How does an antibody grip a surface where oily side chains lie beside charged ones? On SycN, a type III secretion chaperone from Hyphomicrobiales, the site combines helices, a strand and loops, so a binder must cover nonpolar patches while finding partners for the polar groups it takes out of water. Every structure and outcome here is computed, and none is measured.

Target sequence: MAFSDRASQTIGLFAGSLGLSATPAADGSFSFAFERSGLLTLTASEDGERCLASLAKRPVRLDERVERRVIELAGPDPSTRRFLSAGLDRGGSVVVAVSIDDDELDLPILEACLQQLISAQSAIG

Starting antibody Fv: VH: QVQLQQSGAELAKPGASVNLSCKASGYSLTLQAMHWVKQRPGQGLEWIGYILLFLNKISYNQQFKDKATLTADKSSSTAYMQLSRLTYEDSSVYYCARLPTDELTPIEGSAVWGTGTTVTVSS VL: DVLMTQIPLSLPVSLGDQASISCRSSQNLLDSDGNIYLEWYLQKPGQSPKLLIYKASNRASGVPDRFSGSGSGTDFTLKISRVEAEDLGVYYCFQSFQSTSTFGSGTKLEIK

Predicted structure:
Amino acid sequence: MAFSDRASQTIGLFAGSLGLSATPAADGSFSFAFERSGLLTLTASEDGERCLASLAKRPVRLDERVERRVIELAGPDPSTRRFLSAGLDRGGSVVVAVSIDDDELDLPILEACLQQLISAQSAIG
Amino acid sequence: QVQLQQSGAELAKPGASVNLSCKASGYSLTLQAMHWVKQRPGQGLEWIGYILLFLNKISYNQQFKDKATLTADKSSSTAYMQLSRLTYEDSSVYYCARLPTDELTPIEGSAVWGTGTTVTVSS
Amino acid sequence: DVLMTQIPLSLPVSLGDQASISCRSSQNLLDSDGNIYLEWYLQKPGQSPKLLIYKASNRASGVPDRFSGSGSGTDFTLKISRVEAEDLGVYYCFQSFQSTSTFGSGTKLEIK
């Protein structure tokens, strides 16, 4: 499903703040690759009511310590009150994600969620 | 396009302070670090520090910890560096820069440097 | 802080020569993400520095393929396969490994 017009505008402003243009993929998602922080992907839920913000980063070594930290990290975040999802993808990247309601999605919220995702990746690595 | 515009040349007396500015255009200073670099005439580059508003981080080269103060204003997209207790050794060109491999520098975003601000300290 | 030692301080060449510049760090620059946070810059007189190489071996956009970076751990090399007049200037290595950063002292590439 595609993002709402309002959500697409917010994503466009976010891209502009990086000096980029926002171009959706064929599935309607937006991706932003960072040299140090990993790959941020913004995906609309099927009903269009939520945005999934995910950050993927490949660890140097995928071992039991990383796997344990991934499991331990998932759960509610007291500071943002958003549930943090954490897992491993098929390529061996650690993926952390939060969901943002469409009607809450603005630049300050997206930035706060990105901060949470970066902090989560740092705790795993 | 992404540009860094630095304030004009400064002439100051020993013991004074100066404030240098660096305005980012084509992107927002909120998410990306701003670095500051000193270069004395005919000398090499010295890293001073960076400020990153997004993560509330300020980092200094230890040699500049008591010399430079870094701040930034999100609404004007402008970074500032105050140099205090100036001496003749502070006479230099000062650059601001967005550097490649900071936390949120996009892969296709490369280094962007200002043109430098000359500070001259003389009696 | 990480110390960066750069050799030589001056490198006289003839146009068309191969040039090699070394940089050594006081600690390993390989991060837990598998990247090496070592950059090379060229500064010409009166100009701002220009990025040549990042992450030890990646050429920045628009940099000719006669420039190559190599090295790992603590020892790094910038090579220029055939020096051209536009390559003259001062070369700096730069580490951005953790919370602080450091430039090398510089290598002046100049005509014999």

Numbering runs sequentially along each chain. Binder residues are marked heavy or light, and all others belong to the target. Each mutant is made from the running best and compared with it.

Do heavy P100R and heavy I107Q reduce the binder's modelled affinity for the target?

Prediction: No, they raise it, and this mutant becomes the running best. In CDR-H3, heavy Pro100 has no lasting target contact, whereas arginine forms a salt bridge with Glu35. Heavy Gln107 keeps the isoleucine's backbone hydrogen bond to Ala33 and its contacts with Ala33, Phe34 and Glu35. The new charge pair is a plausible cause, though the mutations are not tested separately.

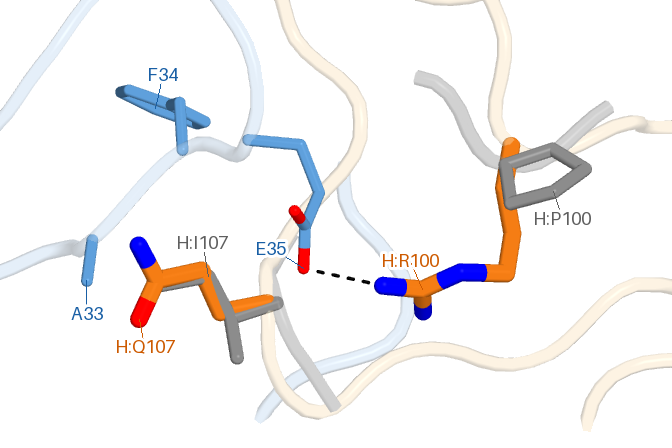
Heavy P100R and I107Q beside Ala33, Phe34 and Glu35, with old side chains gray, new ones orange and target residues blue. In every panel, a dashed line is a polar contact in that particular model; the description keeps to bonds found in a majority of the models.

Would you expect heavy F54H with light S32I to destabilise the complex?

Prediction: Yes, it is likely destabilised, so neither is kept. Heavy Phe54 in CDR-H2 lies against Glu111, Leu114, Gln115 and Ile118 on a target helix. The smaller, more polar histidine holds only Gln115. Light Ile32 in CDR-L1 makes fuller contact with Val60, but apparently not enough to compensate.

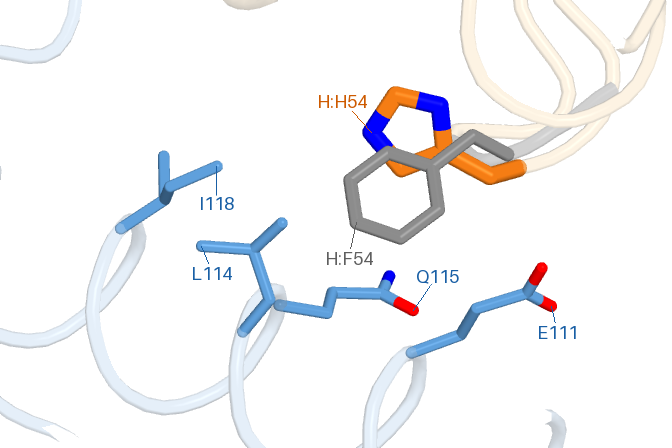
Heavy F54H beside Glu111, Leu114, Gln115 and Ile118.

How would heavy T105R change the binder's engagement with the target?

Prediction: It weakens engagement greatly and is discarded. The backbone hydrogen bond from this CDR-H3 position to Glu35 survives, but the threonine's close fit against that residue is lost, and no salt bridge replaces it. Arginine may be too long to settle here.

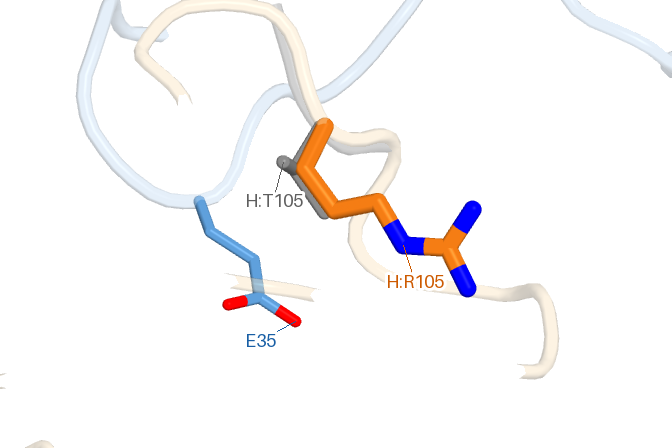
Heavy T105R beside Glu35.

How would you describe the impact of heavy G26H and heavy E103Y on binding?

Prediction: Strongly negative, most likely, and both are dropped. Heavy position 26 in CDR-H1 only grazes Gly16 and Gly19 with either residue. In CDR-H3, heavy Tyr103 still hydrogen-bonds to Ser37 but loses the glutamate's backbone-to-backbone pairing with it. That loss could matter, as could giving up a flexible glycine.

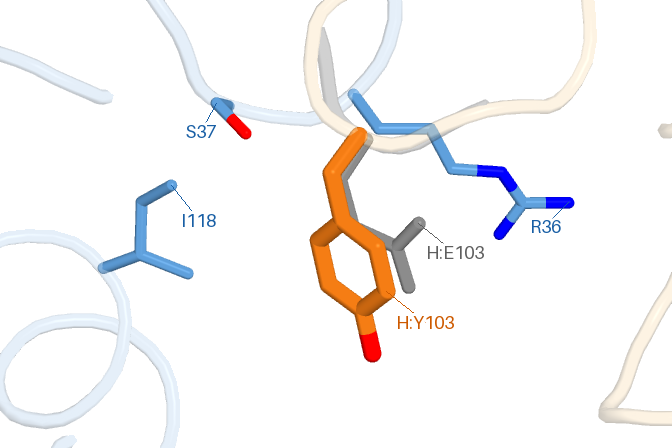
Heavy E103Y near Arg36, Ser37 and Ile118.

True or false: compared with the running best, heavy F54P with heavy T101D changes binding very little.

Prediction: False; binding deteriorates sharply, and the running best stands. Heavy Pro54 keeps a backbone hydrogen bond to Gln115 but gives up the phenylalanine's nonpolar cover of the helix. In CDR-H3, heavy Asp101 loses the threonine's backbone hydrogen bond to Arg36 and forms no salt bridge. Either could be costly.

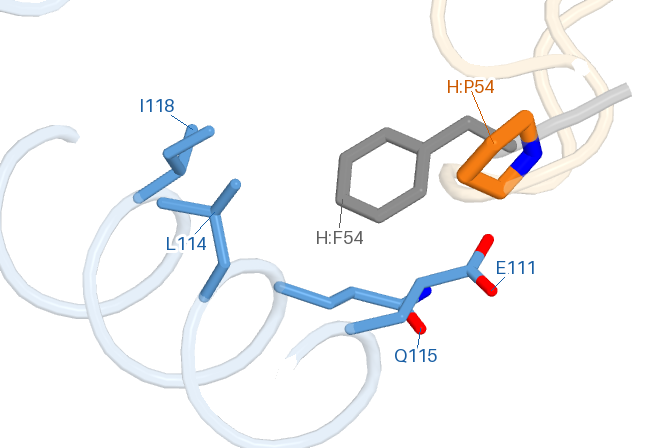
Heavy F54P beside Glu111, Leu114, Gln115 and Ile118.

Do heavy L104P and heavy P106L lower the computed affinity?

Prediction: Yes, by a wide margin, so the pair is rejected. In the running best, heavy Leu104 rests on Phe34, Leu114 and Ile118, and heavy Pro106 on Leu20. The mutant cannot be placed reliably, so its contacts are unknown. Moving a proline may reshape CDR-H3 where it meets this hydrophobic patch.

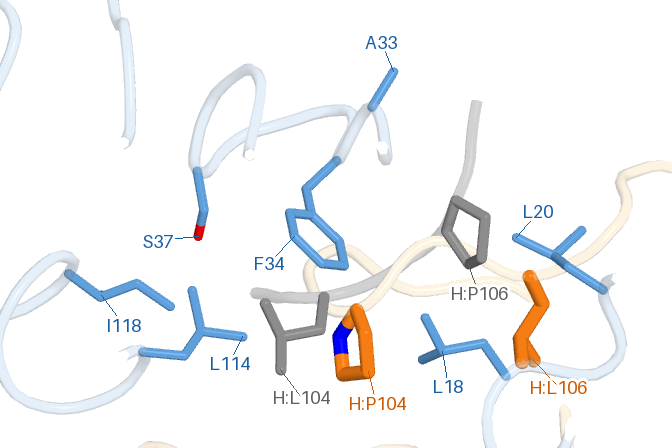
Heavy L104P and P106L with Leu18, Leu20, Ala33, Phe34, Ser37, Leu114 and Ile118.

Would you expect heavy F54Y and heavy L104V to make the complex less stable?

Prediction: Yes, probably much less stable, and neither is retained. Heavy Tyr54 touches only Gln115, and the shorter heavy Val104 reaches Phe34 and Leu114 but not Ile118. Both look conservative, yet an added hydroxyl and a lost carbon together seem to loosen the fit against the helix.

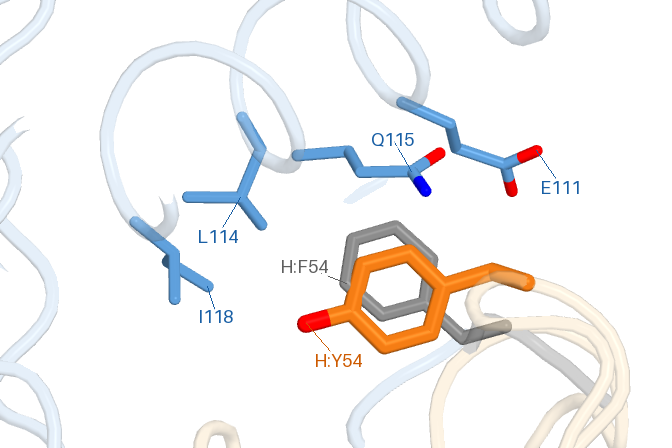
Heavy F54Y beside Glu111, Leu114, Gln115 and Ile118.

What would heavy Y27F do to engagement with the target?

Prediction: It leaves engagement about the same, and the tyrosine stays. Heavy Tyr27 in CDR-H1 leans on Leu18, while phenylalanine only brushes the stretch from Gly16 to Gly19. The hydroxyl appears to contribute little.

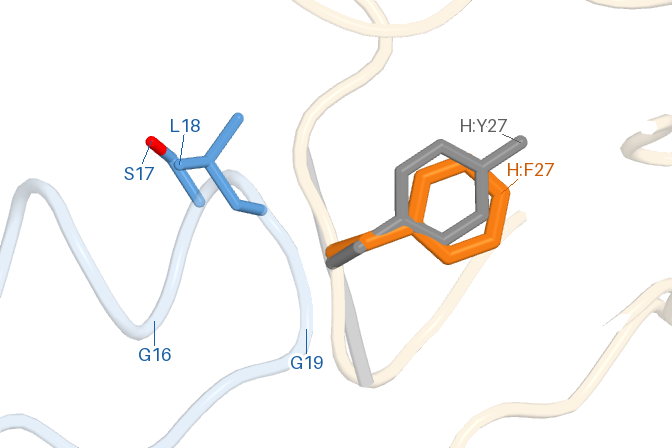
Heavy Y27F beside Gly16, Ser17, Leu18 and Gly19.

How would you describe the effect of heavy L104K on binding?

Prediction: Very negative, most likely, so the leucine remains. No dependable bound arrangement emerges for this mutant. Heavy Leu104 sits among Phe34, Leu114 and Ile118, where lysine would presumably have to bury its charge without a partner.

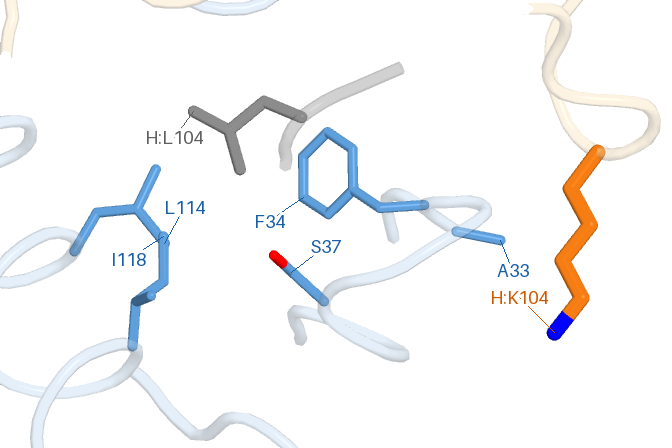
Heavy L104K, overlaid on the earlier design's pose, with Ala33, Phe34, Ser37, Leu114 and Ile118.

True or false: heavy E103N with light D33N makes little difference to binding.

Prediction: False; binding falls steeply, and both are set aside. Like tyrosine before it, heavy Asn103 keeps a hydrogen bond to Ser37 but loses the backbone pairing. Light position 33 in CDR-L1 stays at the fringe, near Val60. Both mutations remove a negative charge, which might matter near Arg36 and Arg58, though neither removes a salt bridge.

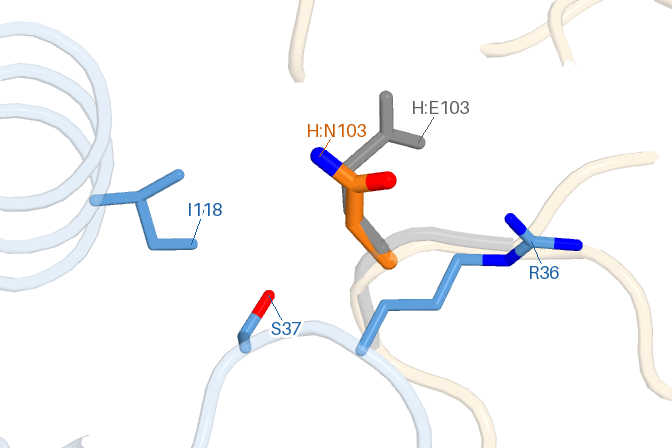
Heavy E103N near Arg36, Ser37 and Ile118.

Do heavy F54L and heavy P106L reduce the modelled affinity?

Prediction: No, they increase it, giving a new running best. Heavy Leu54 keeps Glu111, Leu114 and Gln115 covered, as histidine, proline and tyrosine do not, although it lets go of Ile118. Heavy Leu106 adds Phe34 to the proline's contact with Leu20, while heavy Leu104 withdraws from Leu114 and Ile118. The nonpolar contacts seem to be shared out more favorably, though neither mutation can take sole credit. The result also suggests that heavy L104P was the harmful partner when paired with heavy P106L.

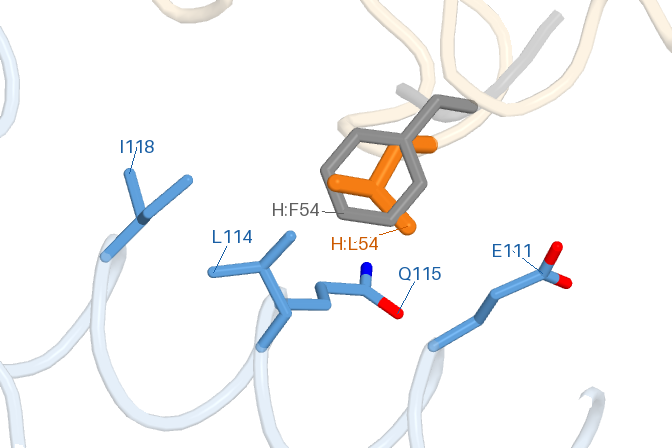
Heavy F54L beside Glu111, Leu114, Gln115 and Ile118.

Would you expect heavy D102Q with light F97W to destabilise the complex?

Prediction: Yes, it is likely destabilised severely, and neither goes forward. Heavy Gln102 in CDR-H3 sits closer against Arg36 than the aspartate does, while light Trp97 in CDR-L3 loses the phenylalanine's faint contact with it. Removing an acid near arginine or adding a bulky ring could hurt, but the contacts do not explain so large a drop.

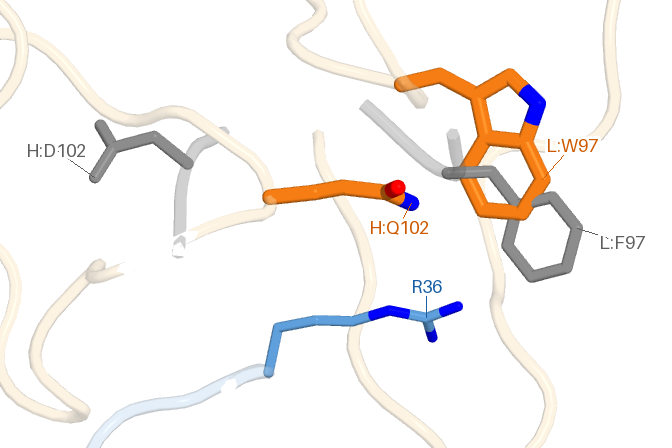
Heavy D102Q and light F97W near Arg36.

How would heavy T101D and heavy E103Y alter engagement with the target?

Prediction: They weaken it greatly and are discarded. Heavy Asp101 gains a backbone hydrogen bond to Arg36, which the threonine now only grazes, and heavy Tyr103 reaches Ile118 while still bonding to Ser37. However, heavy Gln107 loses its backbone pairing with Ala33, and heavy Leu31 and heavy Gln32 release Ser17. Local gains may come at the expense of the wider fit.

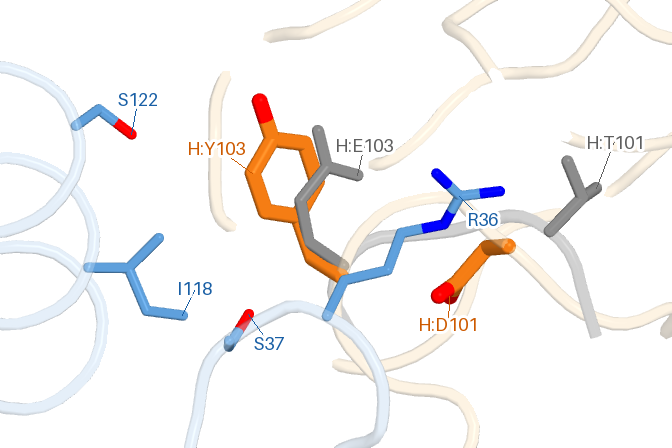
Heavy T101D and E103Y with Arg36, Ser37, Ile118 and Ser122.

How would you describe the impact of heavy T101A on binding?

Prediction: Positive, most likely, and this mutant becomes the running best. Alanine, like the threonine, hardly meets Arg36. The gains are nearby: heavy Asp102 forms a backbone hydrogen bond to Arg36, and heavy Thr105 settles against Glu35. A smaller side chain may let CDR-H3 seat better.

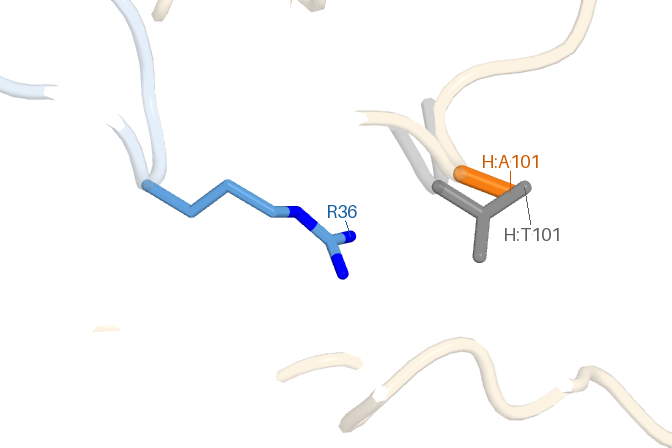
Heavy T101A near Arg36.

True or false: heavy T105N with light K55Y leaves binding almost unchanged.

Prediction: False; binding deteriorates greatly, so the running best holds. Heavy Asn105 and light Tyr55 in CDR-L2 each keep contact with Glu35 and add a hydrogen bond to it. Yet light Asn35 loses its bond to the Glu35 backbone, light Ser96 loses one to Arg36, and the lysine's positive charge is gone. The new bonds apparently do not repay these costs.

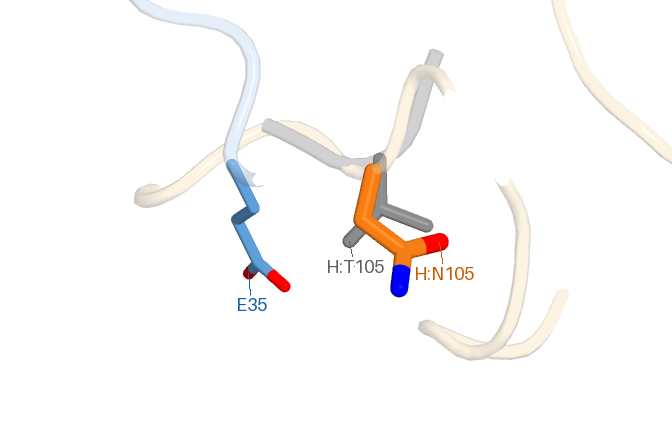
Heavy T105N beside Glu35.

Do heavy L55S and light Y37R reduce the computed affinity?

Prediction: Yes, they reduce it, and neither is kept. Heavy Leu55 in CDR-H2 covers Gln115 and Ile118, whereas serine scarcely reaches Gln115. Light Tyr37 in CDR-L1 lies against Glu35 and Arg36; arginine there makes a salt bridge with Glu35 but brings positive charge close to Arg36. Repulsion and lost nonpolar contact are both plausible causes.

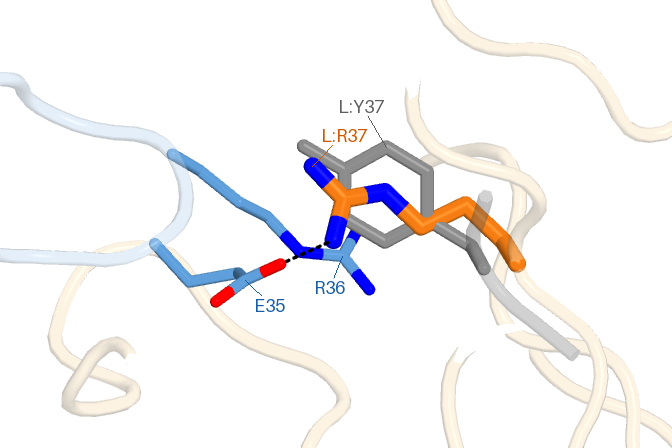
Light Y37R beside Glu35 and Arg36.

The best design overall carries heavy F54L, P100R, T101A, P106L and I107Q. It is predicted to bind far better than the start, with a confidently modelled interface.

Final sequence: VH: QVQLQQSGAELAKPGASVNLSCKASGYSLTLQAMHWVKQRPGQGLEWIGYILLLLNKISYNQQFKDKATLTADKSSSTAYMQLSRLTYEDSSVYYCARLRADELTLQEGSAVWGTGTTVTVSS VL: DVLMTQIPLSLPVSLGDQASISCRSSQNLLDSDGNIYLEWYLQKPGQSPKLLIYKASNRASGVPDRFSGSGSGTDFTLKISRVEAEDLGVYYCFQSFQSTSTFGSGTKLEIK

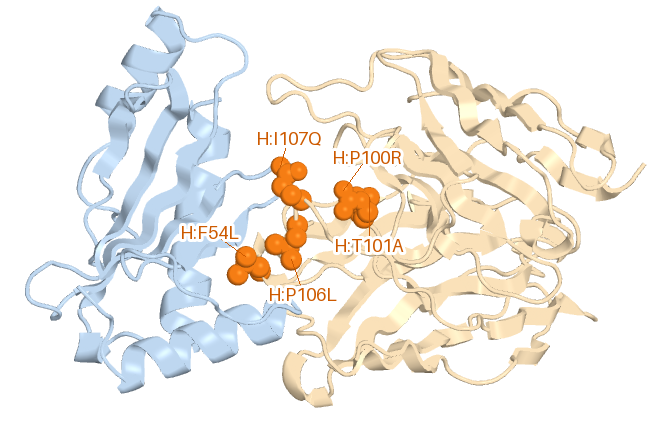
The final complex, with the target pale blue, the binder pale orange and side chains that differ from the start as orange spheres.

So what does this target want? The predictions favor nonpolar cover over Leu20, Phe34 and the helix from Glu111 to Ile118, supplied by leucines at heavy positions 54, 55, 104 and 106. Heavy Leu31 extends that cover to Phe14 and Leu18. Mutants that put polar residues or proline at heavy 54 or 104 fare poorly.

From Ala33 to Ser37, the predictions favor a CDR-H3 that hydrogen-bonds through its backbone, with a small residue at heavy 101, compact threonine at heavy 105 and glutamine at heavy 107. They also favor keeping heavy Asp102 and heavy Glu103, although these are only ever changed alongside other residues. Glu35 suits a positive partner at heavy 100, while light Tyr37 offers a neutral surface to both Glu35 and Arg36. Above all, the predictions argue against charge in the hydrophobic patch, arginine at heavy 105 or crowded against Arg36, and new contacts that displace the existing hydrogen bonds.